The starting design was an antibody Fv with no settled position on its target, a bacterial RelE/ParE-family toxin from a toxin-antitoxin system. Every structure here was computed, and each effect on binding came from a calculated assessment of the interface rather than from an experiment.

Target sequence: MYSLKLHDKVYDDLKVLDKALIVKIFKKLKQIQQSPKIGENLGNKNGMNLSGFKKVYLDKKRVRIVFEVQDSILTIYTIAIGQRDDMEVYKKAFDRL

Starting design: VH: QVQLQESGPGLVKPSETLSLTCTVSGFSISDYGLHWVRQAPGKGLEWLGVIWNDGETYYNTPFTSRLTISVDTSKNQFSLKLSSVTAADTAVYYCARGWGRFGFHWGQGTLVTVSS VL: EIVLTQSPDFQSVTPKEKVTITCRASQSVKRALHWYQQKPDQSPKLLIKHASKLESGIPSRFSGSGSGTDFTLTINSLEAEDAATYYCQQNVYTPYTFGQGTKLEIK

Computed backbone of the complex, before any changes:
Amino acid sequence: MYSLKLHDKVYDDLKVLDKALIVKIFKKLKQIQQSPKIGENLGNKNGMNLSGFKKVYLDKKRVRIVFEVQDSILTIYTIAIGQRDDMEVYKKAFDRL
Amino acid sequence: QVQLQESGPGLVKPSETLSLTCTVSGFSISDYGLHWVRQAPGKGLEWLGVIWNDGETYYNTPFTSRLTISVDTSKNQFSLKLSSVTAADTAVYYCARGWGRFGFHWGQGTLVTVSS
Amino acid sequence: EIVLTQSPDFQSVTPKEKVTITCRASQSVKRALHWYQQKPDQSPKLLIKHASKLESGIPSRFSGSGSGTDFTLTINSLEAEDAATYYCQQNVYTPYTFGQGTKLEIK
């Protein structure tokens, strides 16, 4: 099982969500922690190096979780809500590097 | 343990294509960025390009017309082809593995001399 | 393109002393700054990844710090075997780039 780490800005992502959605998100994080292979790999996006990052969807694709696995640590970089442009989500995760 | 090993001809004639293969072990190449870097004798390190785990490539600007990087996942190999070489392409060529933004693990390097 | 400028280019040092090498980026590379050691006729060896994370098997006398544009590699008690050229590298934006190198020699 991987150690879980949240980027400091992820707490800001969570602050604006209702409690029920937060519960669903943490259930998903435990699932990823047990099997991080379930994410879709990211790569180069407009010159930004997002290799090693993965994303998963939650709540009928309204929620995107962007994360990275390194040395048995699962680090969550972004939790994005709504129908945002994929590039905006990628840039948000990238800015948090 | 992670290992990368370059192979290919040590001597290439001007105007011909330099072709190298990197054989890897200890990791699945479909999970990583795979890079080529070179170092001319007595000089610094020059990044040539990458093929990412989604199959996309990026070649450094001076090489965009001459460089091809490809992967053969069934053989745990990736390769470099550099066309139209000149003496300026004489260097030690390294293959390398990158995990996201956490640095490179390097092969042993192979000297390629471009000379008639 | 992100330029990495190392300082100094060259340093002659006494064993057991502390050595500090800096790397300055022309724009933020976040924490995606790595340090390599290269001895003559050898490939580069990863020392420090992601600004400050020591690579497995590297002696604890090596350490790294910094984020954004200013980074430091420190050798706390220099050993004779540490004579080498040291490079910083960013891989946050393509094209990926290296510093020009810092050559350390033993007095």

HC and LC mark the binder's heavy and light chains, each numbered sequentially rather than by an antibody scheme. Each step made one change to the best design so far and was judged against it.

## Step 1: LC K30W

The first change was K to W at position 30, in LC CDR1, where the lysine had no assignable contacts. Predicted binding deteriorated relative to the start. Trading a positive charge for a large aromatic ring left the binder's placement unresolved, so no contact could explain the result.

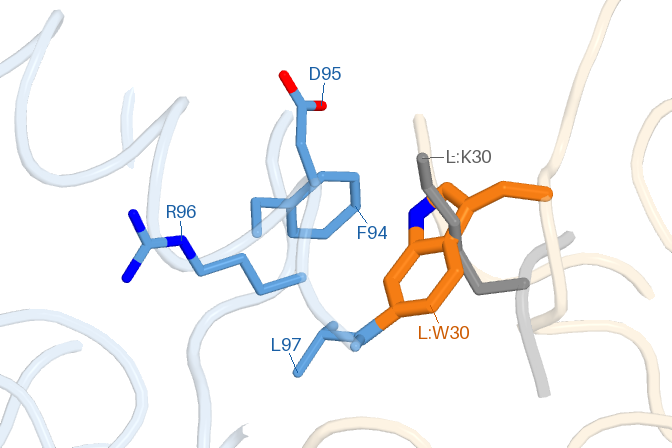
LC K to W at position 30, with the old side chain gray, the new one orange, and target F94, D95, R96 and L97 blue. Here and below, any dashes link polar atoms that lie close in one sampled model; the description keeps to bonds found in a majority of the models.

## Step 2: LC N91S

In LC CDR3, N to S at position 91 shortened a polar residue whose partners were unknown. This change weakened modelled binding. The complex remained too uncertain to suggest why, and the asparagine stayed.

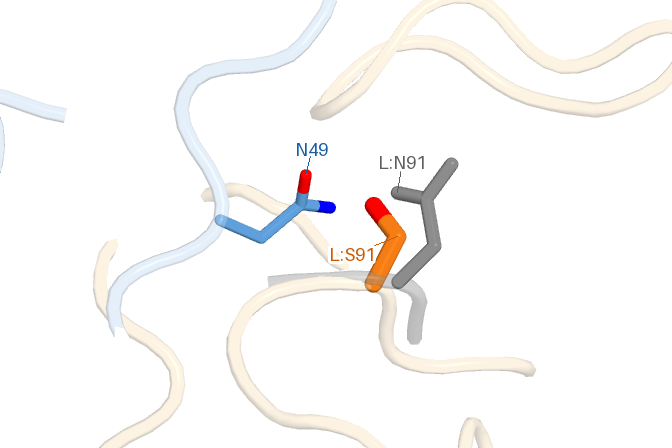
LC N to S at position 91, shown with target N49.

## Step 3: HC R101G

R to G at position 101 removed a long, charged side chain from HC CDR3, again with no established contacts. Once it was introduced, the design became a weaker predicted binder, still without a reliable placement. Lost charge or added loop flexibility may have mattered.

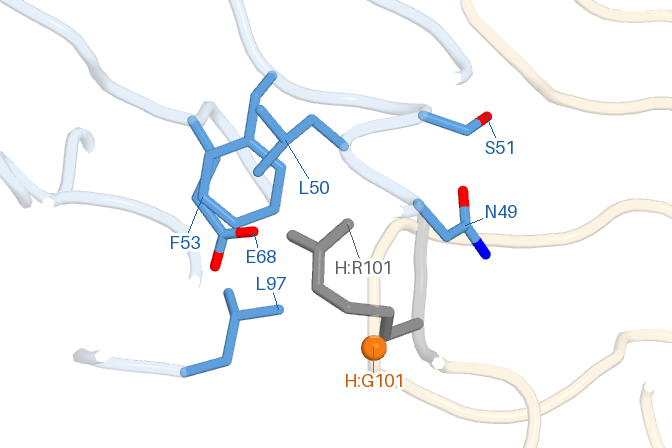
HC R to G at position 101, with target residues including N49, S51 and E68.

## Step 4: LC K30S

K to S at position 30 put a small, neutral hydroxyl side chain in place of the LC lysine, whose partners were still undefined. The design ended up binding worse in the prediction. No dependable arrangement emerged to account for this.

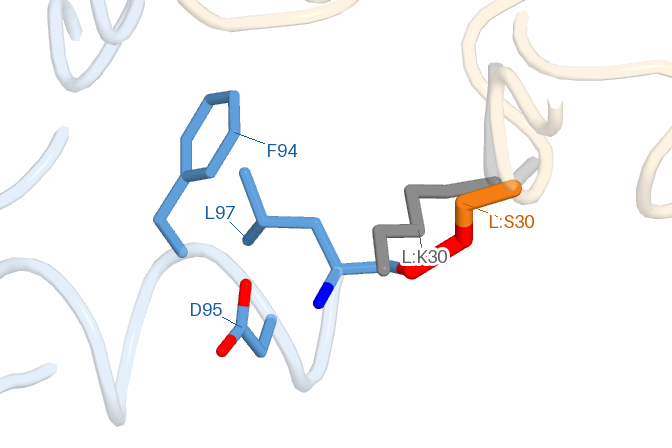
LC K to S at position 30, shown with target F94, D95 and L97.

## Step 5: LC K30R

K to R at position 30 kept the positive charge at the same LC site. In sum, it was a predicted setback, with placement still unresolved. Since W, S and R all fell behind K, charge alone seemed insufficient to explain the preference. The start remained the best design so far.

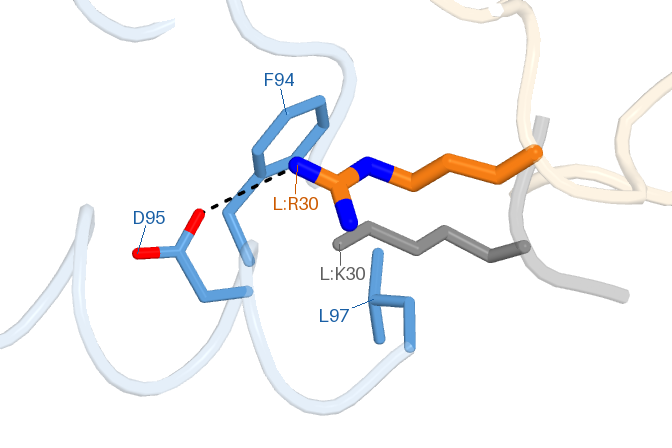
LC K to R at position 30, shown with target F94, D95 and L97.

## Step 6: HC D54N

In HC CDR2, D to N at position 54 turned a carboxylate with no known partners into a neutral amide of similar size. The change merited attention because it improved predicted binding, and it was carried forward.

The binder now had a credible position, with HC N54 resting against target N41. An amide is cheaper to remove from water than a carboxylate and can donate hydrogen bonds, which may have suited this polar target loop.

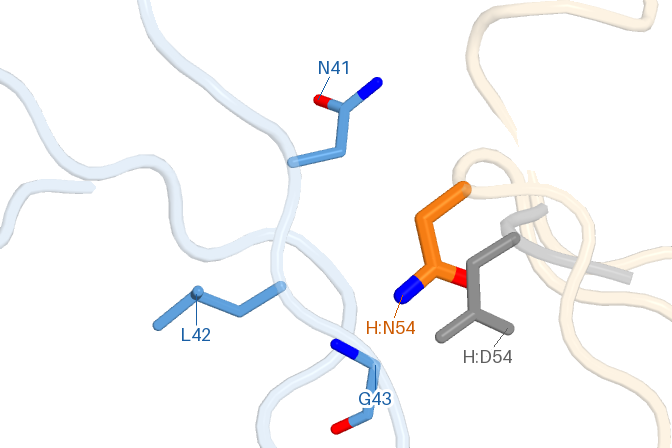
HC D to N at position 54, shown with target N41, L42 and G43.

## Step 7: HC E56L

E to L at position 56 replaced an HC CDR2 glutamate that only grazed target G43, N44 and K45. Predicted binding deteriorated sharply against the best design so far, and the binder could no longer be placed reliably.

Such light contacts hardly explained so large a loss. Possibly the negative charge complemented target K45, while leucine offered nothing to its polar surroundings.

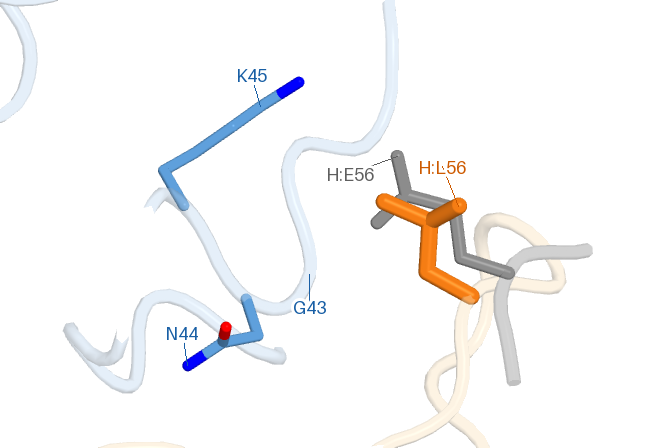
HC E to L at position 56, shown with target G43, N44 and K45.

## Step 8: HC W52T

W to T at position 52 exchanged an HC CDR2 indole, which lay against target N44 and S51, for a small branched side chain. This greatly weakened modelled binding and left the complex ill defined. Threonine probably could not replace the broad face that a ring presented to the target loop.

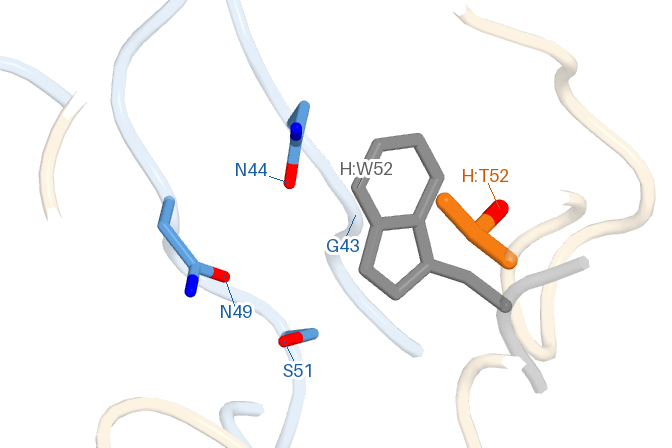
HC W to T at position 52, shown with target G43, N44, N49 and S51.

## Step 9: HC G100I

G to I at position 100 added bulk where the HC CDR3 backbone hydrogen-bonded to target N49. With isoleucine in place, the design became a far weaker predicted binder and lost its defined orientation. The branched side chain may have crowded the interface or disfavored a backbone shape open to glycine.

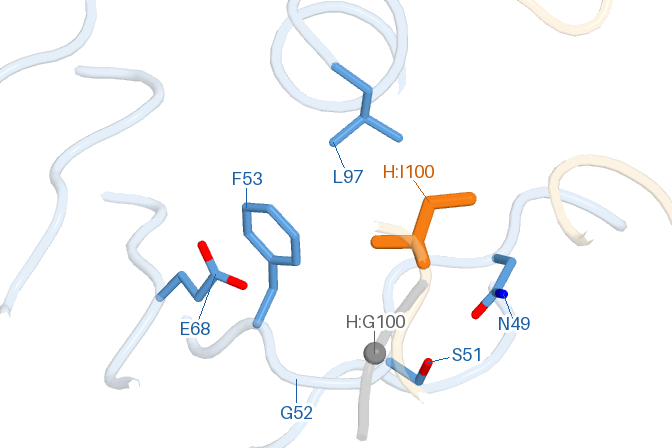
HC G to I at position 100, with target residues including N49, S51 and G52.

## Step 10: LC V92L

V to L at position 92 lengthened an LC CDR3 residue that touched target F94 and shared a backbone-to-backbone hydrogen bond with target N49. The design ended up binding far better in the prediction, and the leucine was kept alongside HC N54.

Leucine made the same contacts, so no new partner explained the gain. Its longer reach may have given a snugger hydrophobic fit against the target F94 ring.

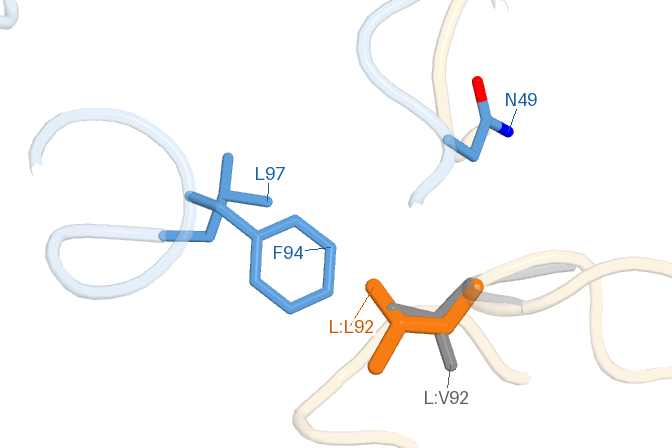
LC V to L at position 92, shown with target N49, F94 and L97.

## Step 11: LC Y96R

Y to R at position 96 replaced an LC CDR3 tyrosine that both pressed against target N49 and hydrogen-bonded to it. Overall, this was a large predicted setback.

Arginine kept both interactions, while LC K30 gained contact with target L97 and LC T94 with target G47. However, HC R101 lost its packing against target N49 and its hydrogen bonds to the backbone of target N49 and S51. A second positive side chain in this area may have displaced the first.

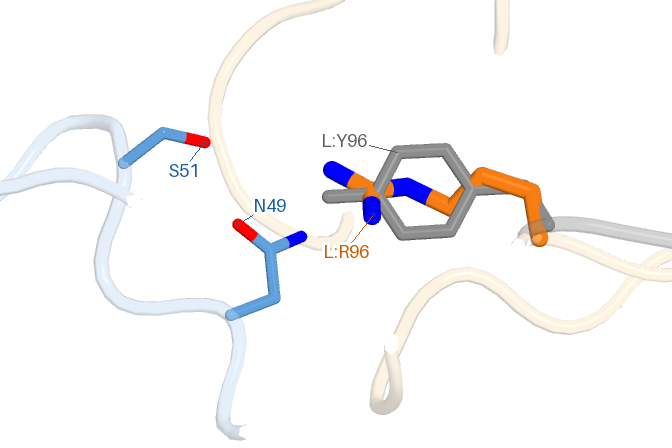
LC Y to R at position 96, shown with target N49 and S51.

## Step 12: HC R101H

R to H at position 101 revisited the HC arginine. It now hydrogen-bonded to the backbone of target N49 and S51, lay against target N49, F53 and L97, and formed a salt bridge with target E68. The change merited attention because it severely impaired predicted binding.

Histidine kept the packing and the bond to target N49, but lost the other bond and the salt bridge. HC G100 gained a hydrogen bond to target S51, while HC W52, E56 and W99 lost interactions with target S51, N44 and E68, respectively. Shorter and mostly neutral, histidine probably lacked the reach and charge to span this site.

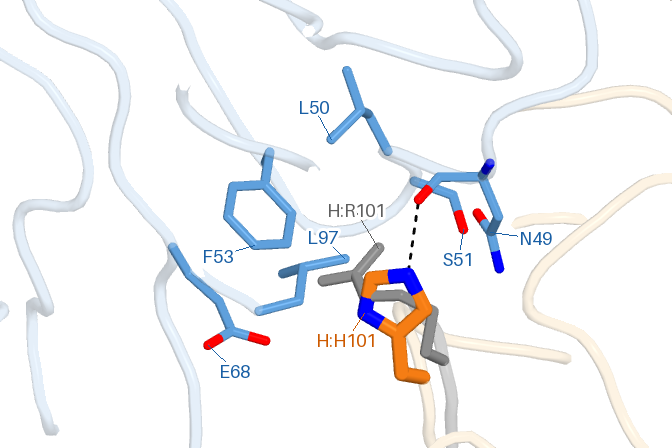
HC R to H at position 101, with target residues including N49, S51, F53 and E68.

## Step 13: HC G100E

G to E at position 100 placed an acidic side chain on the HC residue whose backbone bonded to target N49. Computed binding deteriorated steeply versus the best design so far, and no trustworthy placement remained. Because hydrophobic isoleucine had fared similarly, limited space or backbone geometry seemed a likelier cause than charge.

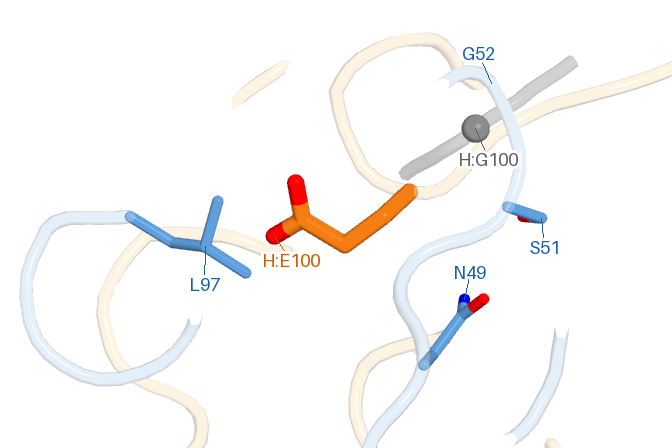
HC G to E at position 100, shown with target N49, S51, G52 and L97.

## Step 14: LC Y93T

Y to T at position 93 removed an LC CDR3 ring that leaned on target M48 and F94. This strongly weakened predicted binding.

Threonine touched target G47 instead. HC W99 also parted from target V69, and LC K30 from target F94. The small side chain probably left uncovered a hydrophobic patch that tyrosine had been large enough to bridge.

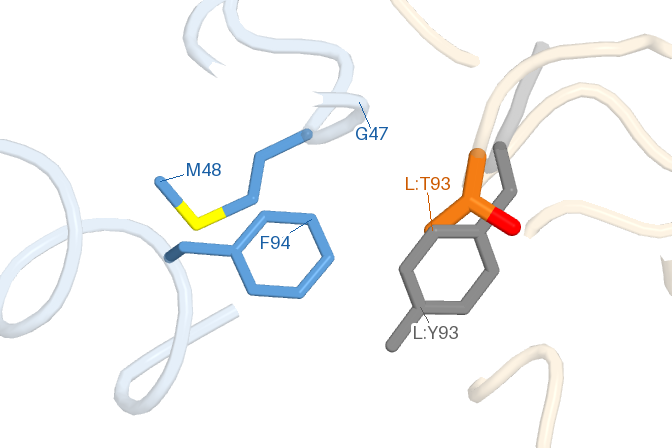
LC Y to T at position 93, shown with target G47, M48 and F94.

## Step 15: HC W52F

W to F at position 52 substituted a smaller ring for the HC tryptophan, which by now rested on target G43, N44 and S51. Once it was introduced, the design became a tighter predicted binder, and the change was carried forward.

Phenylalanine retained those contacts. HC N54 gained a hydrogen bond to the backbone of target N41, and LC T94 gained packing and a hydrogen bond with target N44. Together with the threonine result, this suggested that the site favored a ring, and that a compact one let neighboring residues settle closer.

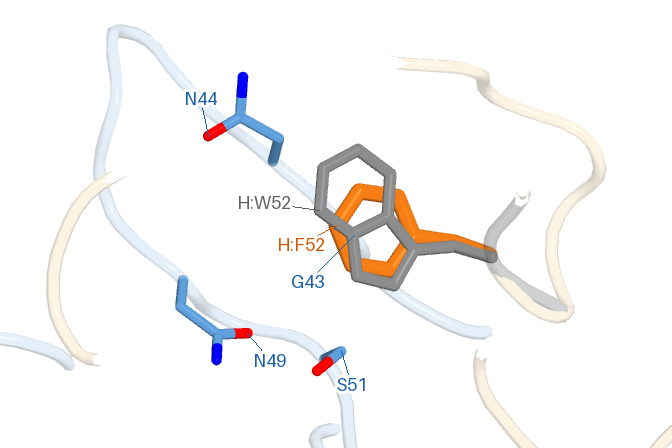
HC W to F at position 52, shown with target G43, N44, N49 and S51.

## Step 16: LC Y96F

Y to F at position 96 removed the hydroxyl from the LC tyrosine that touched and hydrogen-bonded to target N49. On balance, the change was neutral for predicted binding, and tyrosine was retained.

Phenylalanine still touched target N49, without the bond. HC N54 lost its bond to target N41, HC R101 its packing with target N49, and LC Y93 its contact with target M48. Why these losses cost so little was unclear. Still, arginine had kept the hydrogen bond and fared far worse, so a neutral ring appeared to matter more than the hydroxyl.

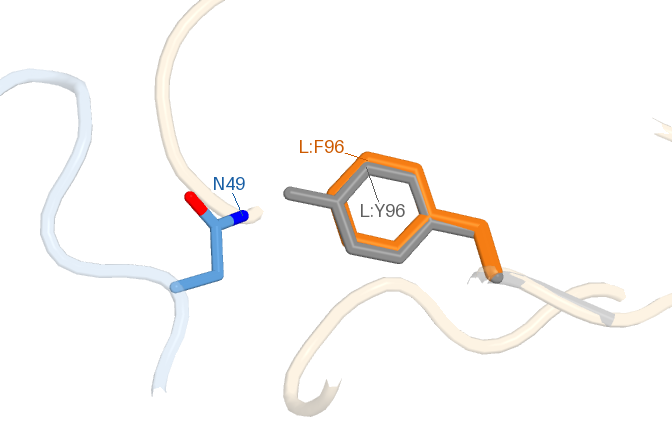
LC Y to F at position 96, shown with target N49.

## The resulting design and the target's preferences

The best design overall combined HC N54, HC F52 and LC L92. It had a confidently modelled interface and was predicted to bind far better than the start.

Final design: VH: QVQLQESGPGLVKPSETLSLTCTVSGFSISDYGLHWVRQAPGKGLEWLGVIFNNGETYYNTPFTSRLTISVDTSKNQFSLKLSSVTAADTAVYYCARGWGRFGFHWGQGTLVTVSS VL: EIVLTQSPDFQSVTPKEKVTITCRASQSVKRALHWYQQKPDQSPKLLIKHASKLESGIPSRFSGSGSGTDFTLTINSLEAEDAATYYCQQNLYTPYTFGQGTKLEIK

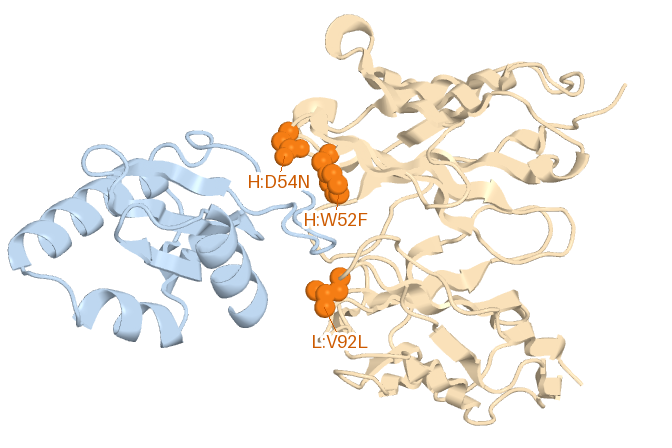
The whole final complex, with the target pale blue, the binder pale orange, and side chains that differ from the start as orange spheres.

The predictions favored a binder that gripped the target loop from N41 to F53, with both CDR3 loops converging on target N49. There they preferred glycine at HC 100, a neutral aromatic ring at LC 96, and a long, positive arginine at HC 101 that reached both the loop backbone and target E68.

Around target M48 and F94, they favored hydrophobic coverage from leucine at LC 92 and a large ring at LC 93. Along target N41 to K45, they favored a compact aromatic at HC 52, a neutral amide at HC 54 and glutamate at HC 56, which finished hydrogen-bonded to the backbone of target N44. HC N53, W99 and F102 and LC T94 also made contacts but were never varied. LC K30 and N91 outperformed their replacements, though only while the binder's placement was uncertain.

The changes to avoid, on these predictions, were adding bulk at HC 100, shortening HC R101, trading the rings at HC 52 or LC 93 for small side chains, making HC 56 hydrophobic, and bringing another arginine to target N49 through LC 96.